The starting design was a 79-residue minibinder directed at a flavin reductase from Eubacteriales. All structures and outcomes described here were predicted by modelling, and none was tested in the laboratory.

Target sequence: MDLKRLGQISDSFNLQMPKGVFLSARDEDKDNVMTIGWGSIGVMWGKPVLTVVVRYSRYTAELLKNSDVFTVSVPKAGDMKEELRICGKVSGRDMDKFEKAGLTKAQGRTVNAPVILGCETQFECKILYRQSMEPNLLDGEIDKRHYTDHDYHVFYIGEIVDCY

Starting binder sequence: MKIIYFRFGRYLVKAMIVRFPGKDKDTVLYPVYTTVFDERGRIVHAFTLEIFVPEEKFEEVMNKLLYERLLEFVRRYDR

A model of the two together, with the target as the first chain:
Amino acid sequence: MDLKRLGQISDSFNLQMPKGVFLSARDEDKDNVMTIGWGSIGVMWGKPVLTVVVRYSRYTAELLKNSDVFTVSVPKAGDMKEELRICGKVSGRDMDKFEKAGLTKAQGRTVNAPVILGCETQFECKILYRQSMEPNLLDGEIDKRHYTDHDYHVFYIGEIVDCY
Amino acid sequence: MKIIYFRFGRYLVKAMIVRFPGKDKDTVLYPVYTTVFDERGRIVHAFTLEIFVPEEKFEEVMNKLLYERLLEFVRRYDR
């Protein structure tokens, strides 16, 4: 993915992210999807990257412990609101979220993880770096607002190896 | 949540232990958020152990992993 393409898609990505996008991961024959509302797109190490965050309590964090890839599927503006709601609230540990939310998955064309059919943009990512969010390094107001339950996120920075 | 403090050489170590119970399995997730302070109270290192074990094995595994990670830090930082 070149930097011109990155610039062309960054505005739509940033506008949709706070409304929800789908993060998917796979560990062998287990996969899952979850809704995320926090992340960033940019350049790190001279590569186009996506940063996503996943709380330790989420089933996707368990899958990402043993995988080096993930996908982000971006719905069209205003689309898939119910699907985003379901994938943000229920646990894939106990059920198939793709079926529960009525999502159609396909195999990623570049990485071994599912993508969500019907979304406007697919990002297939190879993890370059992962970092537990360290509480004593976190801004105090952010800690108070978002982490009273001590369920901190892990950062995953992935190279965008495919985008369509 | 449980916080423990201990010394490792000249460093003070703070470990914050959080527990997410597993409903359907023998294992429990324990992130252990670890911060290392120098003699002047400055943060000089931080890391998280991600421990997935049965509850009865947690303390043994945590102690081993803390020792290994702190030893690696001291070898690199004290140079």

The binder engaged the target mainly through three strands. Its Phe20, Leu29, Pro31, Tyr33 and Glu50 gathered around target Tyr56, while its Met16, Thr35, Ile43, Ala46 and Thr48 lay along the target segment from Ser132 to Leu137. Each step mutated the parent sequence, meaning the best binder so far, and was judged against it.

Step 1 put alanine in place of Pro31, asparagine in place of Tyr33 and alanine in place of Phe52. The proline had rested on target Tyr56, the tyrosine on target Tyr56, Pro135 and Tyr152, and the phenylalanine had grazed target Glu62 and Lys65. The variant was predicted to bind worse. It could not be docked reliably, perhaps because two rings beside Tyr56 were removed together.

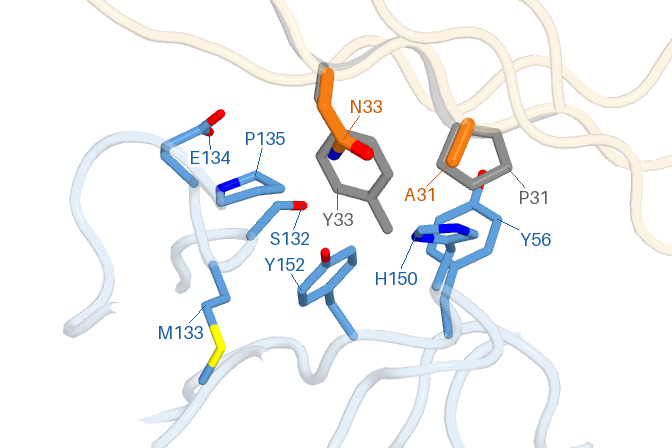
Asparagine in place of Tyr33 and alanine in place of Pro31 near target Tyr56 and Pro135, with old side chains gray, new ones orange and target residues blue. Each close-up shows one of several predicted models, with close polar atoms joined by dashes; the text goes by what most predictions agree on, which may be fewer bonds.

Step 2 introduced glutamate in place of Phe20, glycine in place of Tyr33 and asparagine in place of Ala46. Phe20 had contacted target Tyr56, Ser57 and Asp151, Tyr33 the patch around target Pro135, and Ala46 target Glu134. Computed binding went down. No dependable pose emerged; two aromatic groups were gone, and the new carboxylate may have been repelled by Asp151.

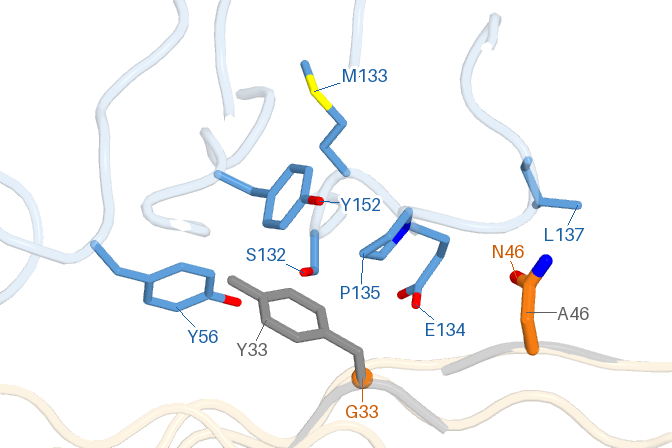
Glycine in place of Tyr33 and asparagine in place of Ala46, laid onto the parent's pose near target Glu134 and Pro135.

Step 3 combined lysine in place of Pro21, histidine in place of Tyr33 and aspartate in place of Glu72. Only Tyr33 had made steady contacts, with target Tyr56, Pro135 and Tyr152. Predicted affinity was much higher, and this became the parent sequence. His33 retained the Pro135 contact, Lys21 brushed target Arg93, Asp72 made no steady contact, and binder Lys23 now reached target Tyr59. Removing the proline may have repositioned the adjoining loop, although no mutation could be credited alone.

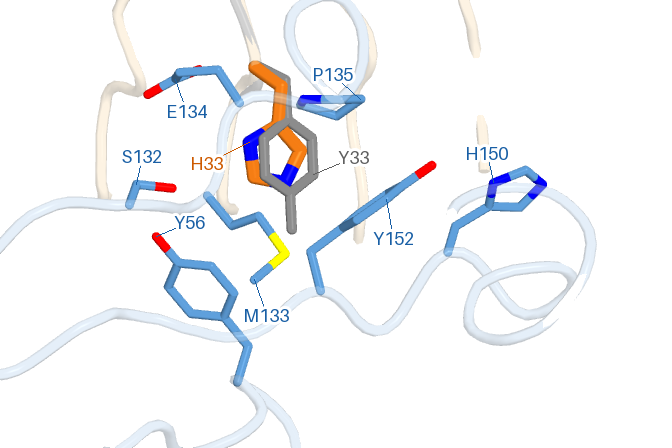
Histidine in place of Tyr33, with target Tyr56, Pro135 and Tyr152.

In step 4, leucine stood in place of Met16, glutamate in place of Phe37 and serine in place of Phe47. The methionine had lain against target Pro135, and the phenylalanines had skimmed target Asn136 and Glu134, respectively. The set was predicted to impair binding. Leu16 met target His150 instead, and binder Ile43 left target Leu137. Binder Thr48 and Glu50 lost hydrogen bonds to target Ser132 and Tyr56, respectively, with Glu50 turning to Ser132, which suggested a less favorable seating of the sheet.

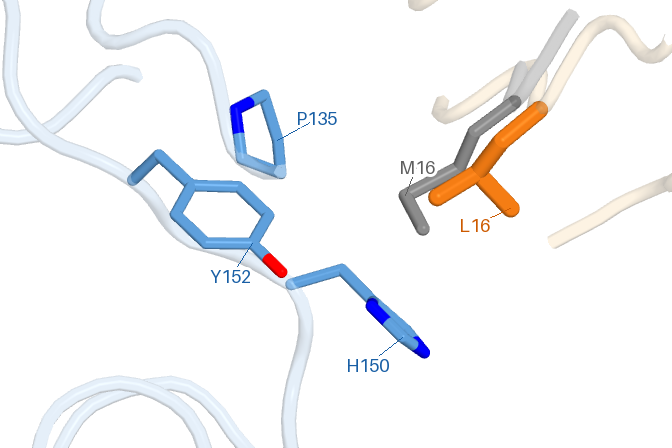
Leucine in place of Met16, with target Pro135, His150 and Tyr152.

Step 5 tried arginine in place of Lys23 and tryptophan in place of Phe52. The lysine had contacted target Tyr59 and Arg93, with a backbone hydrogen bond to target Glu62, which the phenylalanine touched lightly. Predicted affinity was lower. Arg23 added hydrogen bonds to Tyr59 and the backbone of target Gly92 and Arg93, and Trp52 leaned on target Glu62 and Lys65. However, binder Ile43, Thr48 and Glu50 lost the same contacts as in step 4, so peripheral gains apparently came at the expense of the center.

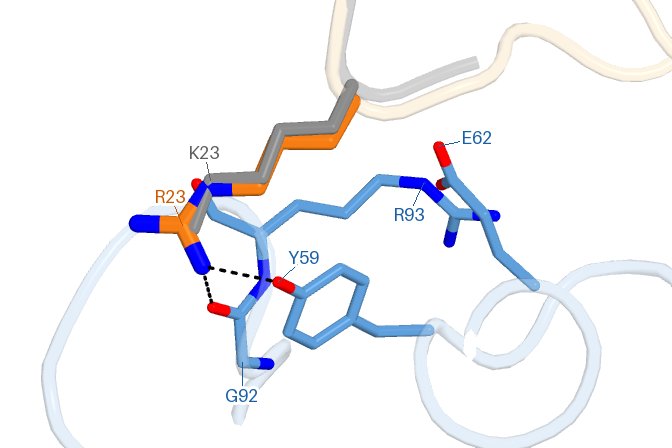
Arginine in place of Lys23, with target Tyr59, Glu62, Gly92 and Arg93.

Step 6 brought glutamate in place of both Ile3 and Arg7, neither in steady contact, and glutamine in place of Lys14, which had grazed target Asn136. The combination was predicted to be advantageous and was carried forward. Gln14 formed a hydrogen bond with Asn136, a natural pairing of two amides, while the glutamates stayed clear of the target. That bond may have helped, but its effect could not be separated from the binder's more negative charge.

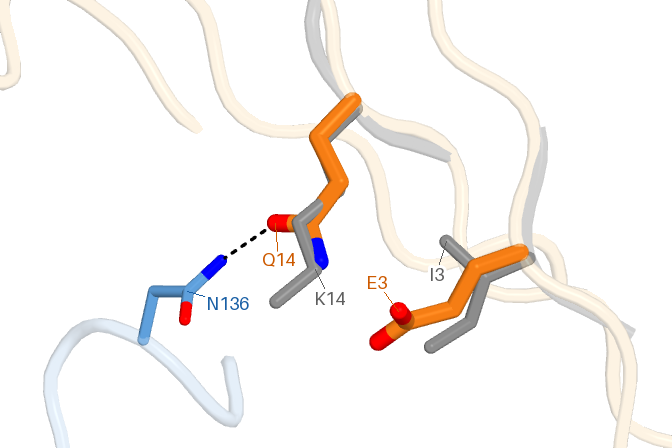
Glutamine in place of Lys14 and glutamate in place of Ile3, with target Asn136.

Step 7 paired histidine in place of Met16, which had covered target Pro135, with lysine in place of Phe20, which had met target Tyr56, Ser57 and Asp151. Computed binding fell sharply. The complex could not be modelled with confidence, plausibly because two nonpolar contacts had been handed to polar side chains.

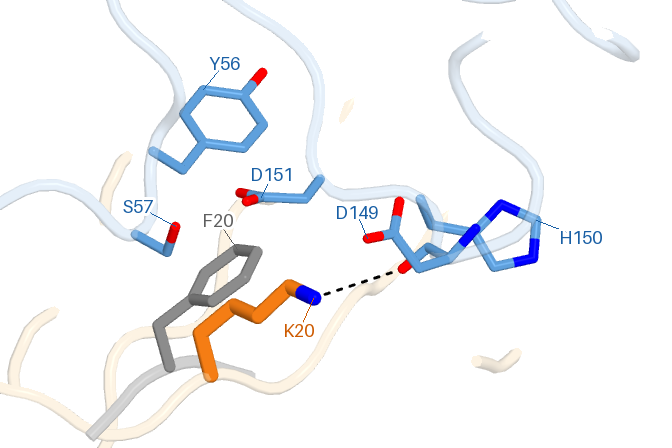
Lysine in place of Phe20, with target Tyr56, Ser57 and Asp151.

Step 8 used glutamine in place of Phe20, asparagine in place of His33 and tyrosine in place of Thr34. Both original rings had contacted target Tyr56, His33 also reaching target Pro135, while Thr34 had skimmed target Glu134. The changes were predicted to be highly damaging. The pose became uncertain, perhaps because amides could not supply the packing surface of rings.

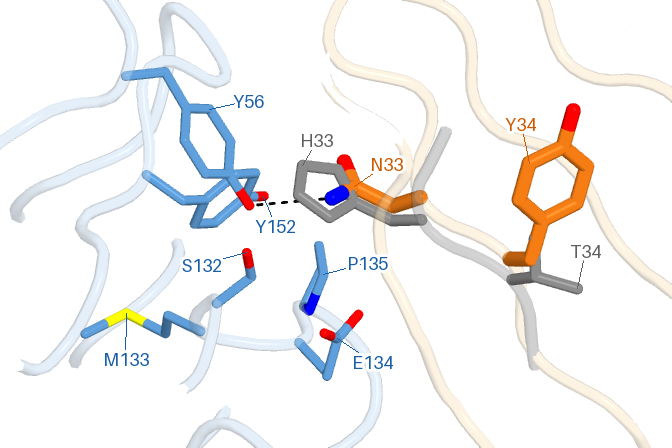
Asparagine in place of His33 and tyrosine in place of Thr34, with target Tyr56, Glu134 and Pro135.

Step 9 placed methionine at Gln14, alanine at Pro31 and lysine at Glu50. Gln14 had bonded to target Asn136 and Pro31 had rested on target Tyr56; Glu50 had hydrogen-bonded to Tyr56 and formed salt bridges with target Lys65 and Arg130. The variant was predicted to bind far worse. No reliable arrangement was found, and a positive charge facing two basic residues was one likely cause.

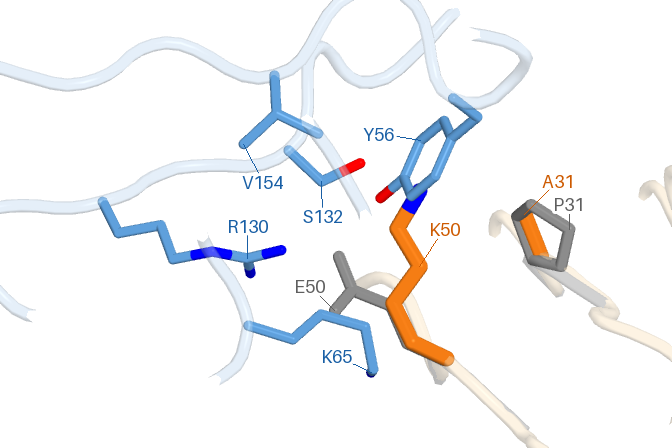
Lysine in place of Glu50 and alanine in place of Pro31, laid onto the parent's pose near target Tyr56, Lys65 and Arg130.

Step 10 set tyrosine in place of Phe20, glycine in place of His33 and leucine in place of Ile43. The first two had flanked target Tyr56, and Ile43 had contacted target Asn136 and Leu137. Predicted affinity dropped steeply. The binder had no trustworthy placement. Losing the ring at position 33 was the most drastic change, but the two conservative mutations may also have contributed.

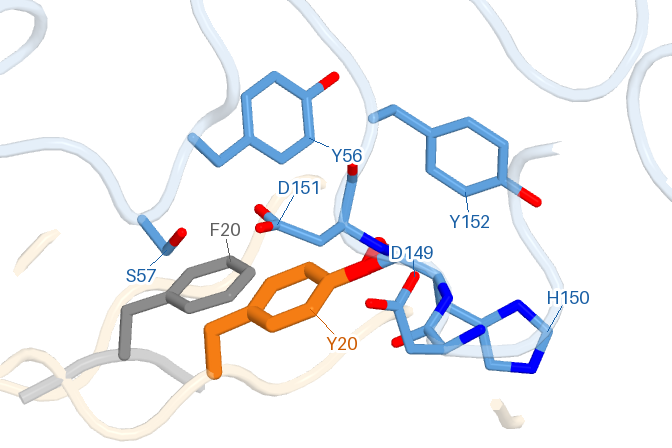
Tyrosine in place of Phe20, with target Tyr56, Ser57 and Asp151.

Step 11 involved tyrosine in place of Val18, asparagine in place of Phe37 and phenylalanine in place of Thr48. Val18 and Phe37 had lightly touched target His150 and Asn136, respectively, whereas Thr48 had hydrogen-bonded to target Ser132 and Glu134. Together they were predicted to impair binding severely. The pose was unresolved, possibly because a bulky ring could neither fit the threonine's site nor replace its hydroxyl.

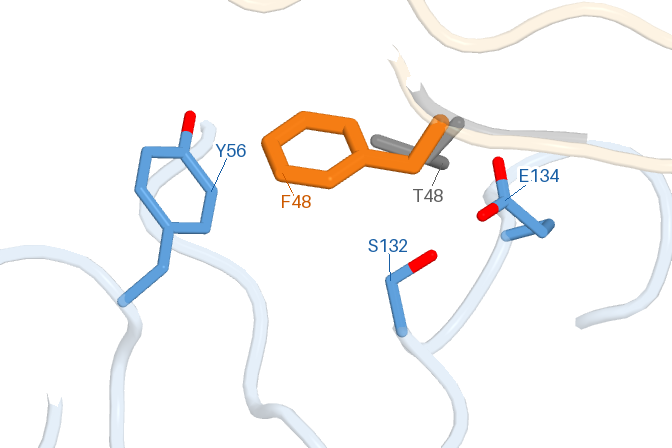
Phenylalanine in place of Thr48, with target Tyr56, Ser132 and Glu134.

Step 12 had threonine in place of Gln14, lysine in place of Phe47 and valine in place of Glu50. These positions had bonded to target Asn136, grazed target Glu134, and engaged target Tyr56, Lys65 and Arg130, respectively. Computed binding went down greatly. No convincing complex was obtained; valine could make none of the glutamate's polar interactions, which may have contributed.

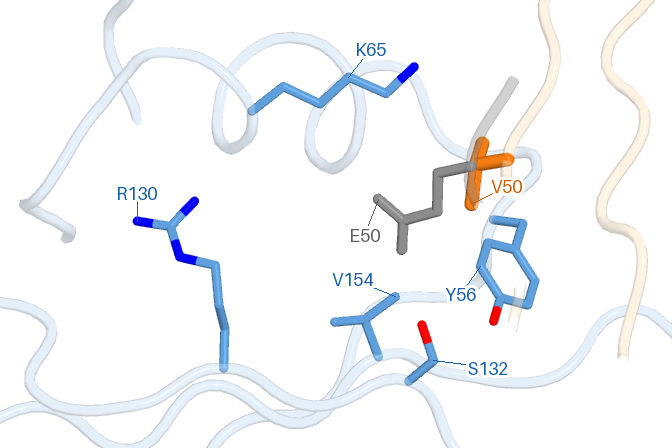
Valine in place of Glu50, with target Tyr56, Lys65 and Arg130.

Step 13 joined leucine in place of Gln14, the partner of target Asn136, with serine in place of Phe20 and glycine in place of Pro31, both neighbors of target Tyr56. The result was a much lower predicted affinity. Docking was again inconclusive, as might follow from losing an amide bond partner and much of the cover around Tyr56.

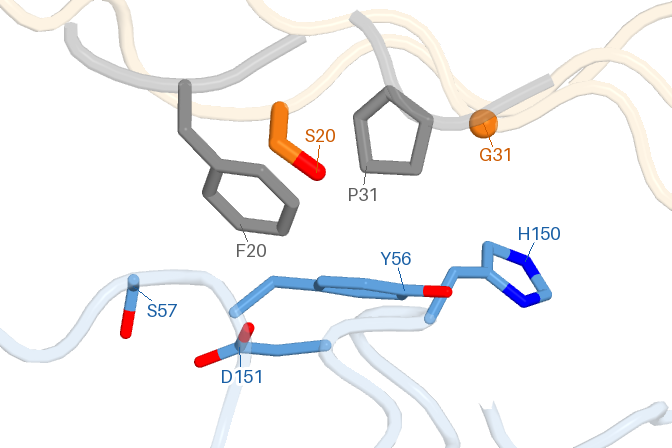
Serine in place of Phe20 and glycine in place of Pro31, with target Tyr56, Ser57 and Asp151.

Step 14 introduced phenylalanine in place of Val28 and aspartate in place of Phe52, neither of which steadily touched the target in this parent. The pair was predicted to improve binding and joined the parent sequence. Neither new residue made steady contact, and binder Lys23 lost its contact with target Tyr59 and its backbone hydrogen bond to target Glu62. The contacts did not explain the gain.

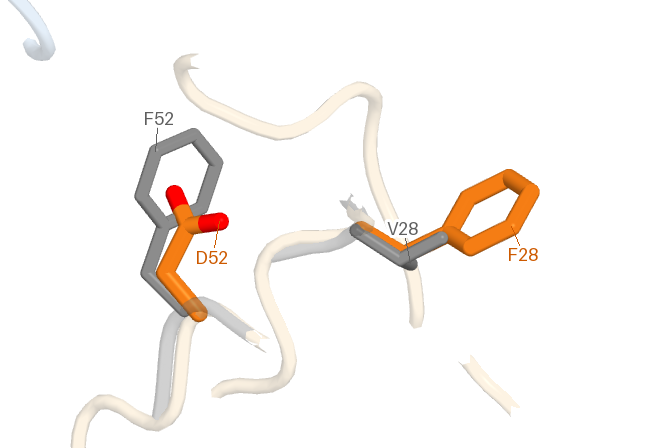
Aspartate in place of Phe52 and phenylalanine in place of Val28, with no target residue close enough to be drawn.

Step 15 put methionine in place of Phe20, asparagine in place of Ile43 and serine in place of Glu50. Phe20 had contacted target Tyr56, Ser57 and Asp151, Ile43 target Asn136 and Leu137, and Glu50 target Tyr56 and Arg130. This variant was predicted to bind much worse. Its position was uncertain, perhaps because packing and a salt bridge were disturbed at once.

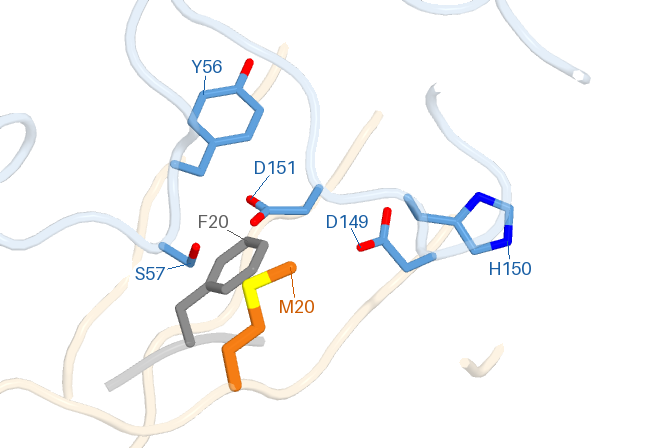
Methionine in place of Phe20, with target Tyr56, Ser57 and Asp151.

Step 16 tried methionine in place of Gly22, isoleucine in place of Leu29 and glutamine in place of Phe37. All had made only glancing contacts: Gly22 with target Glu62, Leu29 with target Tyr56 and Lys65, and Phe37 with target Asn136. A large fall in computed binding followed. Met22 settled against Glu62, and binder Lys25 formed a salt bridge with it, but binder Phe20 left target Ser57 and binder Glu50 lost its salt bridge to target Arg130. The loop's new contacts may have displaced more valuable ones.

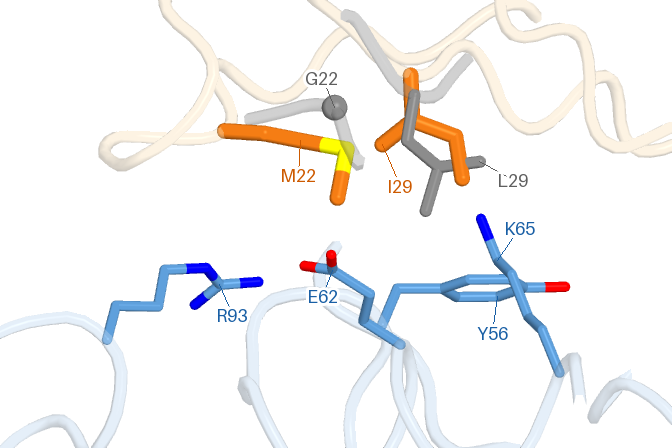
Methionine in place of Gly22 and isoleucine in place of Leu29, with target Tyr56, Glu62 and Lys65.

Step 17 combined arginine in place of Lys21, leucine in place of Ala46 and arginine in place of Thr48. Lys21 had brushed target Arg93, Ala46 had met target Glu134, and Thr48 had bonded to target Ser132 and Glu134. The mutations were predicted to be strongly damaging. Arg21 paired with target Asp94 but approached the like-charged Arg93. Leu46 reached target Leu137, and Arg48 bonded to target Tyr56 and Ser132 but not Glu134. Binder Thr35 and Ile43 lost their packing around target Asn136, suggesting that the larger side chains pushed the surfaces apart.

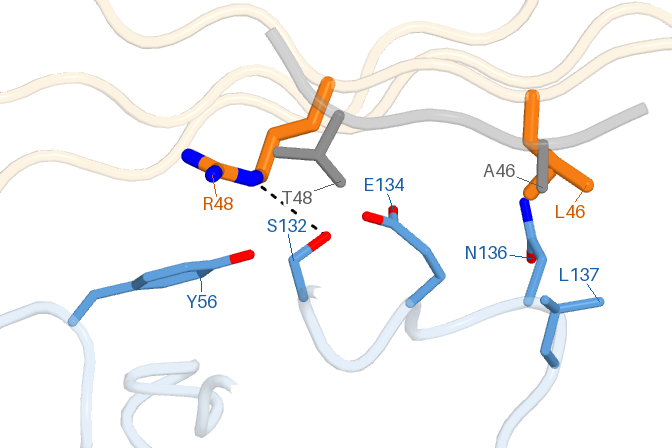
Arginine in place of Thr48 and leucine in place of Ala46, with target Tyr56, Ser132, Glu134 and Leu137.

Step 18 used tyrosine in place of Pro31, which had rested on target Tyr56, and threonine in place of Phe47, which had skimmed target Glu134. Predicted affinity was far lower. Both new residues kept those contacts, but binder Glu50 parted from Tyr56 and binder Thr48 lost its hydrogen bond to target Ser132. The larger ring may have crowded Glu50, or losing Phe47 may have shifted the strand.

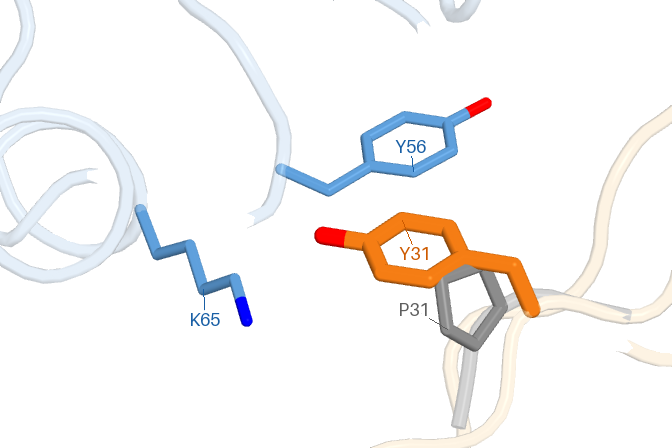
Tyrosine in place of Pro31, with target Tyr56 and Lys65.

The best design was that of step 14, which carried the mutations of steps 3, 6 and 14. It had a confidently modelled interface and was predicted to bind far better than the starting design.

Final binder sequence: MKEIYFEFGRYLVQAMIVRFKGKDKDTFLYPVHTTVFDERGRIVHAFTLEIDVPEEKFEEVMNKLLYERLLDFVRRYDR

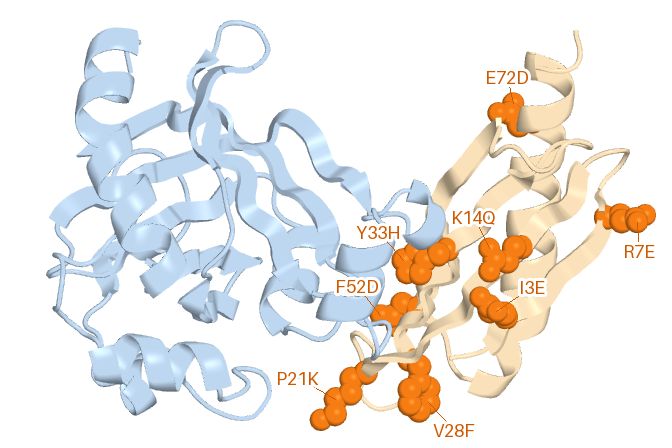
The whole final complex, with the target pale blue, the binder pale orange and side chains differing from the start as orange spheres.

Because mutations always came in groups, the preferences at individual positions remained inferences. The predictions favored surrounding target Tyr56 with a phenylalanine at binder position 20, a proline at 31 and an aromatic ring such as histidine at 33, together with a glutamate at 50 that bonded to Tyr56 and paired with target Arg130. Along the neighboring target segment, they favored threonine at binder position 48 for hydrogen bonds to Ser132 and Glu134, a small residue at 46, methionine at 16 against Pro135, glutamine at 14 and threonine at 35 for Asn136, and isoleucine at 43 against Leu137. They disfavored stripping the rings around Tyr56, removing or reversing the charge at binder position 50, enlarging positions 46 and 48, and adding contacts near target Glu62 and Arg93 at the cost of these central interactions.